User: The target is an OsmC family protein from Flavobacteriaceae.

Target sequence: MYTYEVNLKWSDKRKGMLSSPVLPQNIEVATPPEFPKGMEKIWSPEHLFVAAINSCLLTTFLSIAENSRLQFISFESKSTCNVDKINGKHTITEIILQPKLVIHYSQKPERAKHILEMSEKACLISNAIKITIRLEPEIIIEYNLVPLGNSFKNSI

Starting binder sequence: GNEERAREALAEVRKSAKESEELLDKVRREGPKGEGDRKRIISDLQDYIDYIDVYLKIHNAVFGLPPEDIKRLKRLMKELKELKKELQ

Folding the sequences together gives this model.
């Protein structure tokens, strides 16, 4: 059994500080500006929620890419959490994952896309929530000789 | 929600299984049409071997695949590996 501990302490106004005994960095969190007394330019629970999903896509993709021997040059992902007011209540209605995967021209784009789809379905965090998740992958082929971004050769 | 994701995942598994069977049938019926085609077929066979390996190791652990689908995937893995070896 694995346990992940996160602690929160109120600091001031509508913000607090997240910490964990095993992590050196803390995260300041606040009510987002769209809500009463919200604060600008600070991570919100909504940002942290979609960040968990976005980071899970990455870590799952890295595992599956290694297992499938997919070589890639770079990976980045934009993830969006949509909030609407439904029946007078703010509701998270949709999450959109937009990974951008750059592969070498010797790789098959259809295979890369399929691996991203497999990764999204295998995400631990995504499978724990009931909100609709849309995957909108972008595969970009690099035609120039560039170093591989992944480091599977050091996985021993 | 979670049941819907499991159904979608199973549909993807079954689609990959069907595509694997179609690839096996086509290669057995027609054979490679030259050295370039042989290499392409070997690459495609390896791709489906990798997909099935992920389904058996990862998606089965996440969703729990039905026994008949696990049996189908294990059989396909064996057949894909055998055909790949014959063409090498």
């Amino acid at each position: 059994m694995y346990t992940y501990e996160v602690n929160l302490k109120w600091s001031d106004k509508r913000k607090g500080m997240l910490s964990s005994p095993v992590l050196p960095q803390n995260i300041e969190v606040a009510t987002p500006p769209e809500f009463p007394k919200g604060m600008e330019k600070i991570w919100s629970p909504e940002h942290l929620f979609v960040a968990a999903i976005n980071s899970c896509l990455l870590t799952t993709f890295l595992s599956i890419a290694e297992n499938s021997r997919l070589q890639f040059i770079s990976f980045e992902s934009k993830s969006t959490c949509n909030v609407d007011k439904i029946n007078g209540k703010h509701t998270i209605t949709e999450i959109i994952l937009q990974p951008k995967l750059v592969i070498h021209y010797s790789q098959k784009p259809e295979r890369a896309k399929h691996i991203l789809e497999m990764s999204e379905k295998a995400c631990l965090i995504s499978n724990a929530i009931k909100i609709t998740i849309r995957l909108e992958p972008e595969i970009i082929i690099e035609y120039n000789l560039v170093p591989l971004g992944n480091s599977f050769k050091n996985s021993i | 929600g979670n049941e819907e994701r499991a159904r979608e995942a199973l549909a993807e598994v079954r689609k990959s299984a069907k595509e694997s069977e179609e690839l096996l049938d086509k290669v057995r019926r027609e054979g490679p049409k030259g050295e370039g085609d042989r290499k392409r077929i070997i690459s495609d066979l390896q791709d489906y071997i990798d997909y099935i390996d992920v389904y058996l190791k990862i998606h089965n652990a996440v969703f729990g695949l039905p026994p008949e689908d696990i049996k189908r995937l294990k059989r396909l893995m064996k057949e894909l590996k055998e055909l790949k070896k014959e063409l090498q």

All structures and shifts in binding here are computed by a model, not measured. What does I58F do in the binder?

Expert: I58F gives a better predicted binder and becomes the reference. In the binder's second helix, isoleucine rests only against target I64, whereas phenylalanine also reaches S63 and N67. The broader ring probably covers this patch more fully. Nearby, binder K57 gains a hydrogen bond to target N67, and binder V62 meets target N127.

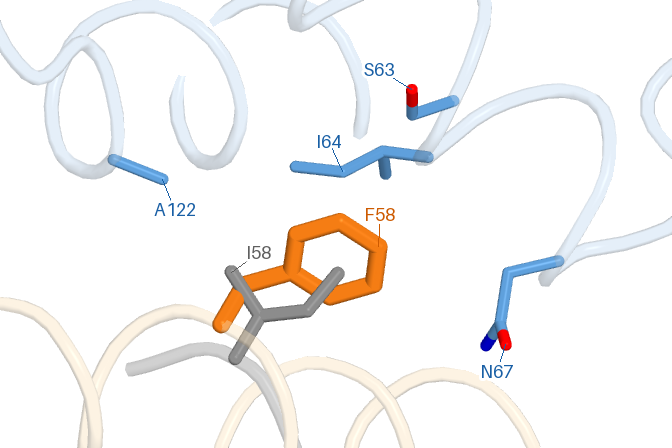
I58F is shown with target S63, I64, N67 and A122, with the old side chain gray, the new one orange and target residues blue. In every panel, a dashed line is a polar contact in that particular model; only those that persist from model to model count as bonds in the text.

User: How does R5Y+H59F compare with that reference?

Expert: It is a poorer predicted binder. In the first helix, binder R5 forms a salt bridge with target E120 and hydrogen bonds to its backbone and to N127. Tyrosine still hydrogen bonds to E120 but lacks the charge. In the second helix, binder F59 touches more of the target than histidine does, yet cannot hydrogen bond to the backbone of target M118. Binder Y55 also loses its bond to target H114. The polar losses may outweigh the added packing.

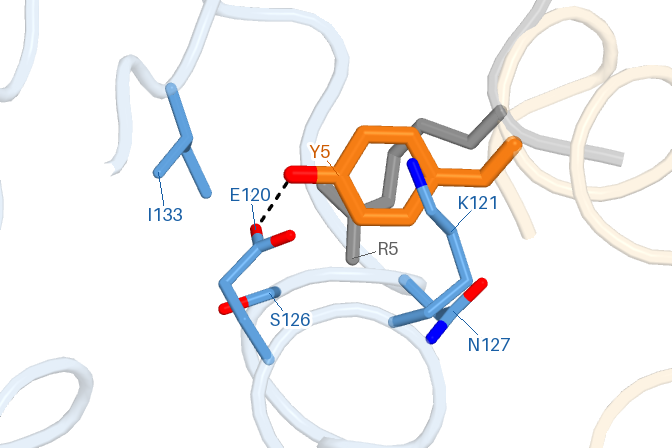
R5Y appears beside target E120, K121, S126, N127 and I133.

User: What about V62I?

Expert: V62I is predicted to be harmless, with no clear benefit, so the reference keeps valine. Both side chains lie against target A122 and N127 from the second helix. The slightly longer isoleucine also reaches target L124, but that contact appears to add little.

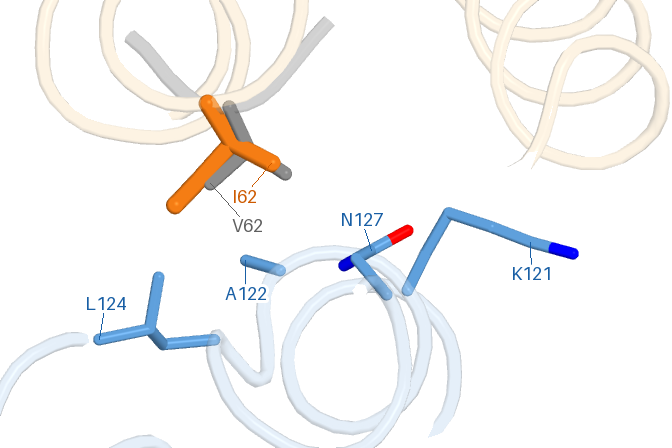
V62I is drawn with target K121, A122, L124 and N127.

User: And G1E+E8Y?

Expert: This pair is predicted to be harmful. At the binder's N-terminus, glutamate makes fuller contact with target K130, which glycine only grazes. In the first helix, however, binder E8 gives up its salt bridge to target K121, and tyrosine finds no lasting partner. Losing that charge pair is a plausible cost, even though binder R5 gains contact with target K121 and N127.

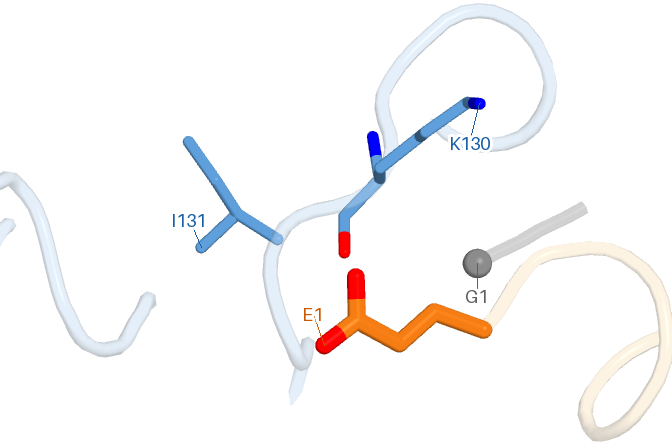
G1E is shown near target K130 and I131.

User: What happens with D47H+Y55E?

Expert: The design is a much poorer predicted binder. Both changes lie in the second helix. Binder D47 forms salt bridges with target K108 and R111, while the mostly neutral histidine only touches and hydrogen bonds to R111. Binder E55 stays against target M118 but lacks tyrosine's bond to H114, and binder S43 lets go of target K108. Weaker pairing with this basic patch likely contributes, though neither change is tested alone.

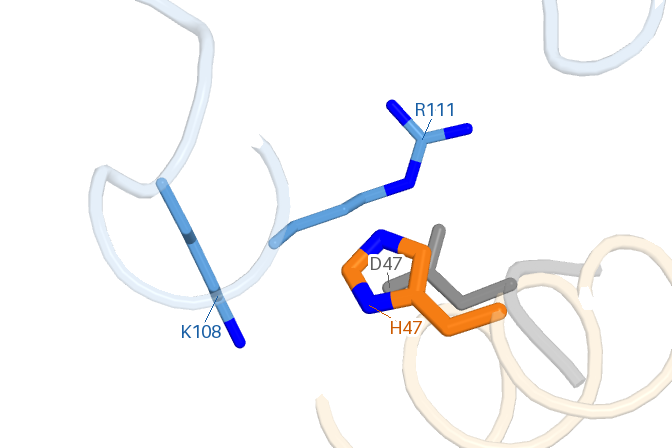
D47H appears with target K108 and R111.

User: How does E12S+S16T fare?

Expert: Together these first-helix changes are predicted to be helpful, and they join I58F in the reference. Binder E12 touches and hydrogen bonds to target H114, whereas serine has no steady contact. Binder position 16 only brushes H114 before and after. Elsewhere, binder H59 gains contact with target K121 and A122, while binder Y55 loses its bond to H114. The binder may settle a little differently, but the contacts at the changed positions do not explain the gain.

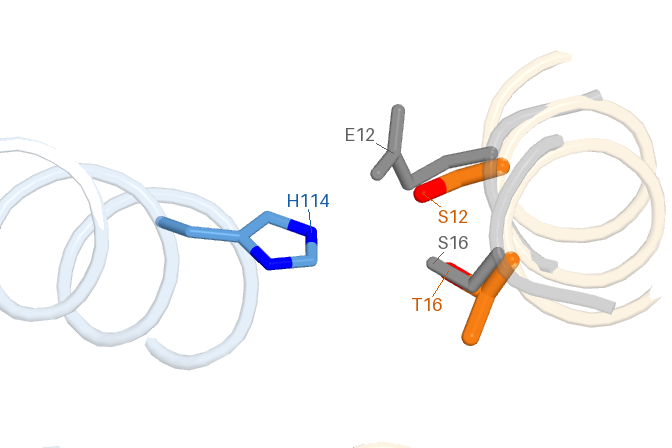
E12S+S16T is shown with target H114.

User: What is the effect of E8D+F58A?

Expert: It makes a poorer predicted binder. The shorter binder D8 keeps the salt bridge to target K121 but no longer nestles against it. Alanine at binder 58 gives up the ring's contacts with target S63, I64 and N67 and merely skims A122. Binder D53 and K57 also lose their hydrogen bonds to target N67. Given the result for I58F alone, removing the ring is probably the larger cost.

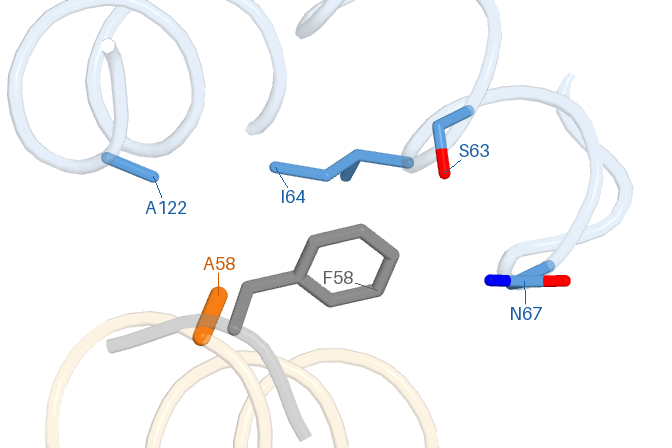
F58A is drawn beside target S63, I64, N67 and A122.

User: And Y51M+V54L?

Expert: These second-helix changes are predicted to be very harmful. Binder Y51 spans target R111, H114 and M118, and methionine drops the R111 contact. Binder L54 meets target I64 and M118 just as valine does, but binder D53 and K57 lose their bonds to target N67, and binder F58 leaves target S63. The larger leucine may displace its neighbors, and the missing aromatic ring could matter too.

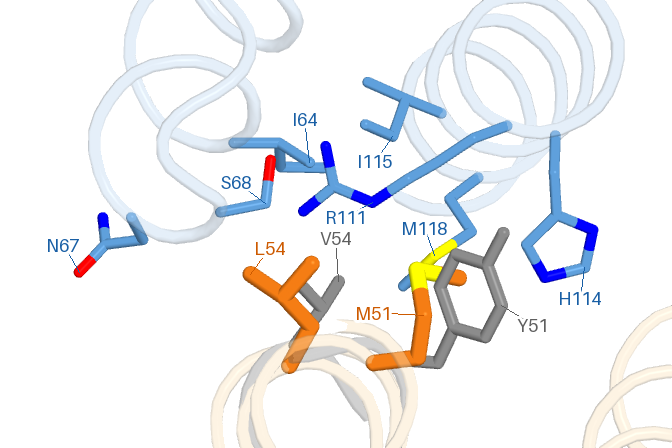
Y51M+V54L appears among target I64, N67, S68, R111, H114, I115 and M118.

User: What does D47E+V54F give?

Expert: It gives a far poorer predicted binder. In the reference, binder D47 pairs with target K108 and R111, and binder V54 sits against target I64 and M118. The model cannot place the new design reliably, so its contacts are unknown. Since glutamate preserves the charge, crowding by phenylalanine is a reasonable guess, though the longer acid may also fit badly.

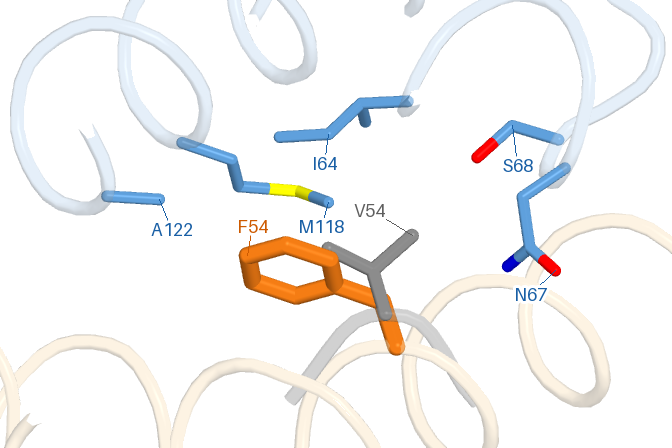
V54F is shown with target I64, N67, S68, M118 and A122.

User: How about N2P+A6K?

Expert: This design is a better predicted binder, and both changes carry into the reference. At the start of the first helix, binder N2 only grazes target N127, I129 and K130, while proline settles against the loop residues I129 and K130. Proline often suits a helix's first turn, and its rigid ring may steady this contact. Neither alanine nor lysine at binder 6 holds onto the target, although an indirect contribution remains possible.

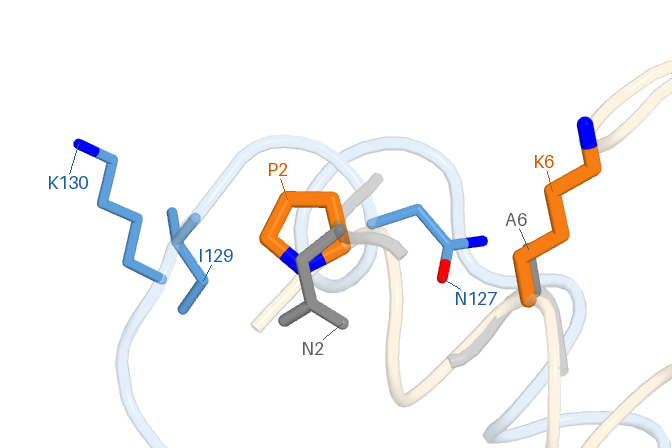
N2P+A6K is drawn with target N127, I129 and K130.

User: What follows from V54N+K57A?

Expert: The combination is predicted to be harmful. Asparagine at binder 54 hydrogen bonds to target N67 and S68 and stays against M118, but loses valine's contact with I64. Binder A57 cannot make lysine's bond to target N67. Binder Y51 also leaves target M118, and binder H59 leaves target K121 and A122. The new polar contacts apparently fail to repay these losses.

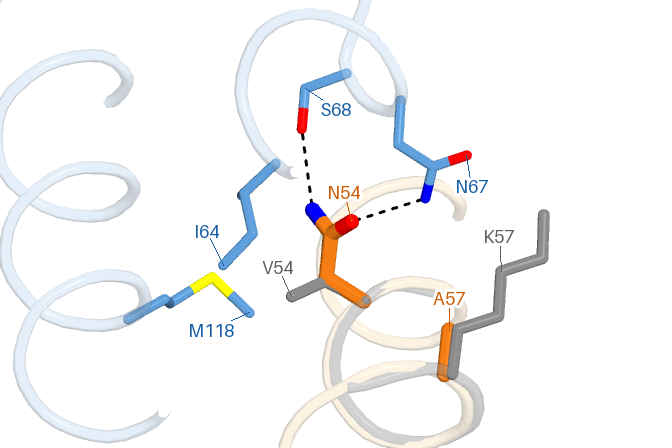
V54N+K57A appears beside target I64, N67, S68 and M118.

User: And G1D+P2V?

Expert: That is a poorer predicted binder than the reference. Binder D1 forms a backbone-to-backbone hydrogen bond with target K130, where glycine makes only glancing contact. Binder V2, however, just brushes target N127 and I129, losing proline's fit against I129 and K130, and binder R5 sits less closely against target N127. This is consistent with a useful role for proline, without isolating it.

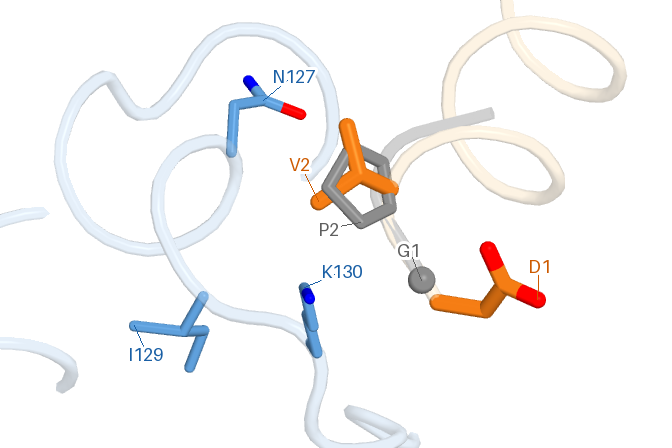
G1D+P2V is shown near target N127, I129 and K130.

User: How does V54L+H59M turn out?

Expert: It is predicted to be strongly harmful. Binder L54 adds target S68 to valine's contacts with I64 and M118, but binder D50 loses its own contact with S68, and binder D53 its bond to target N67. Methionine at binder 59 remains against target K121 and A122, while giving up histidine's packing and backbone hydrogen bond at M118. Crowding at one position and a lost polar anchor at the other may both contribute.

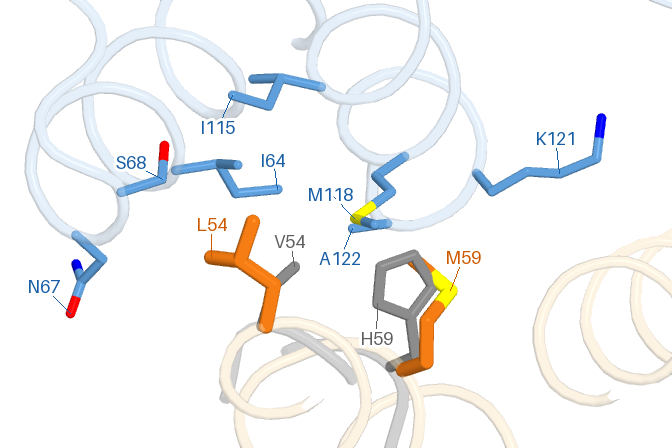
V54L+H59M is drawn among target I64, N67, S68, I115, M118, K121 and A122.

User: What about R5S+Y55N?

Expert: A much poorer predicted binder results. Neither short side chain keeps a steady hold on the target. Binder R5's network with target E120, S126 and N127 disappears, as does binder Y55's contact with target M118. Binder E8 and F63 also lose packing against target K121 and N127, respectively. Serine and asparagine probably lack the reach needed here.

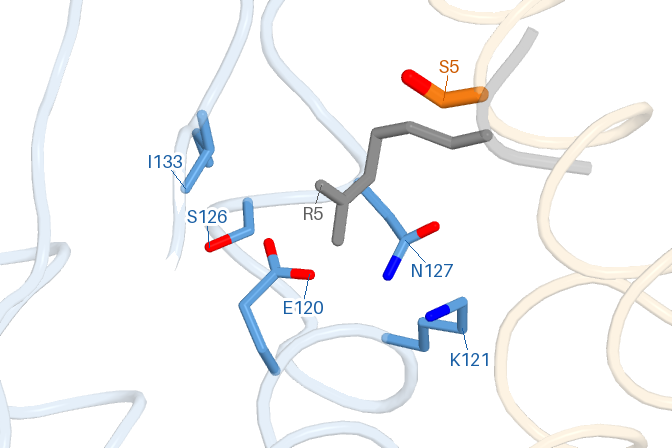
R5S appears with target E120, K121, S126, N127 and I133.

User: What does P2Y+H59K do?

Expert: The pair is predicted to be very harmful. Despite its size, binder Y2 only skims target N127 and I129, whereas proline rests on I129 and K130. Binder K59 keeps none of histidine's contacts with target M118, K121 and A122, including the backbone hydrogen bond, and binder F63 leaves target N127. A positive charge may also be unwelcome so close to target K121.

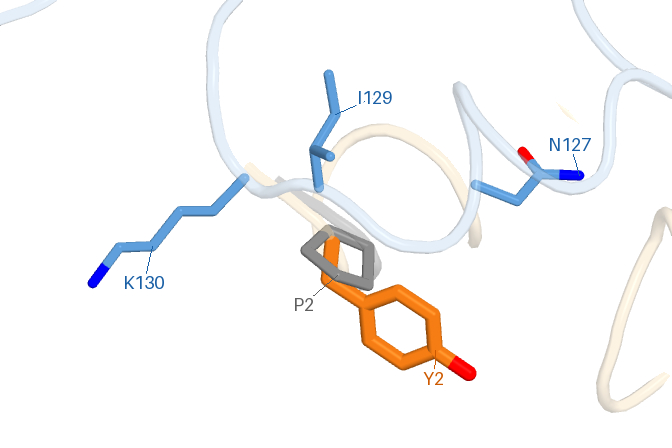
P2Y is shown beside target N127, I129 and K130.

User: And F58Y+V62I?

Expert: These changes are predicted to be harmless but bring no clear gain, so the reference stands. Binder Y58 preserves the ring's contacts with target S63, I64 and N67 and adds hydrogen bonding to S63, including its backbone. Binder I62 touches target A122 and N127, as valine does. The new hydrogen bonds may only offset the cost of taking the hydroxyl out of water.

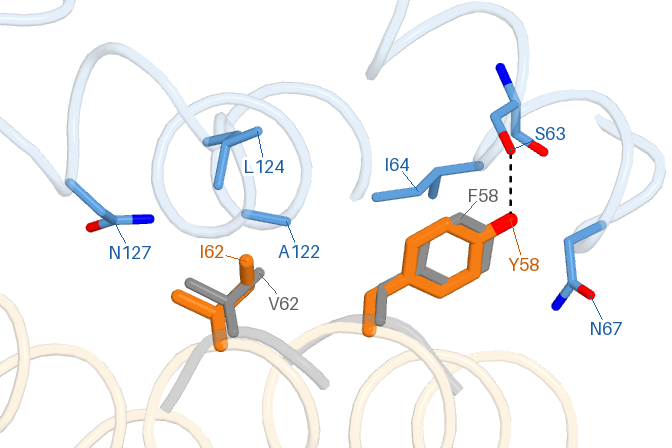
F58Y+V62I is drawn with target S63, I64, N67, A122, L124 and N127.

User: How does V54L+V62Q compare?

Expert: It is a poorer predicted binder. Binder L54 reaches target N67 and S68 as well as I64 and M118. Binder Q62 stays against target A122 and trades packing for a hydrogen bond at N127. Meanwhile, binder Y51 leaves target M118, binder H59 loses its bond to that residue's backbone, and binder D53 loses its bond to target N67. That last loss recurs in every design with V54L, suggesting that leucine disturbs the local fit.

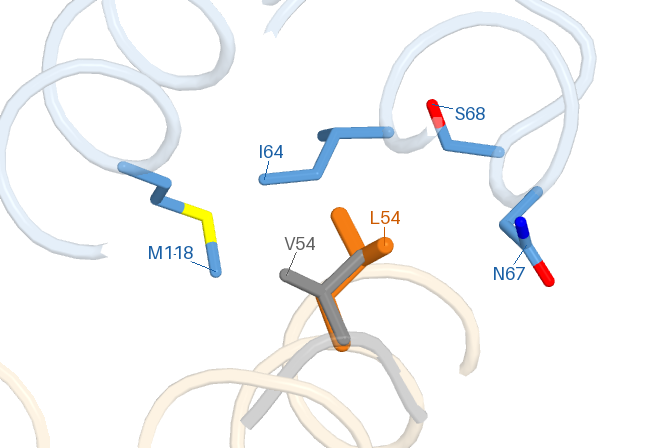
V54L appears with target I64, N67, S68 and M118.

User: Which design is best overall?

Expert: The reference carrying N2P+A6K+E12S+S16T+I58F is best. It is a far better predicted binder than the start, and its interface is modelled with confidence.

Final sequence: GPEERKREALASVRKTAKESEELLDKVRREGPKGEGDRKRIISDLQDYIDYIDVYLKFHNAVFGLPPEDIKRLKRLMKELKELKKELQ

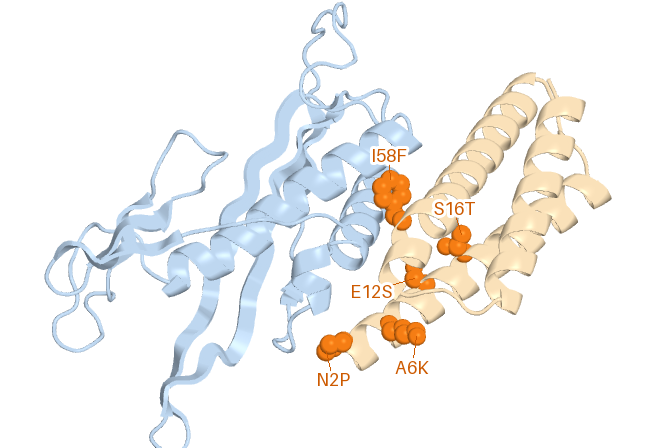
The whole final complex shows the target in pale blue and the binder in pale orange, with side chains that differ from the start as orange spheres.

User: What does this target want from a binder?

Expert: The predictions favor a closely fitted second helix over target I64 and M118. On the binder, that means compact V54, an aromatic ring at 58, tyrosines at 51 and 55, and H59 bonded to the backbone of target M118. Valine or isoleucine serves at binder 62.

Around this center, they favor matched charges and polar partners. Binder D44, D47 and D50 face the target's basic K108, R111 and R69, while binder D53 and K57 hydrogen bond to target N67. From the first helix, binder R5 and E8 pair with target E120 and K121, and binder P2 rests on the target loop at I129 and K130. Binder S12 and T16 are favored together, for unclear reasons.

Most of this evidence comes from paired changes, so individual preferences remain inferences. The predictions argue against larger or polar residues at binder 54, replacing H59 or P2, removing the aromatic rings, and breaking the salt bridges. Extra contact at one position is no sure gain, especially when its neighbors lose theirs.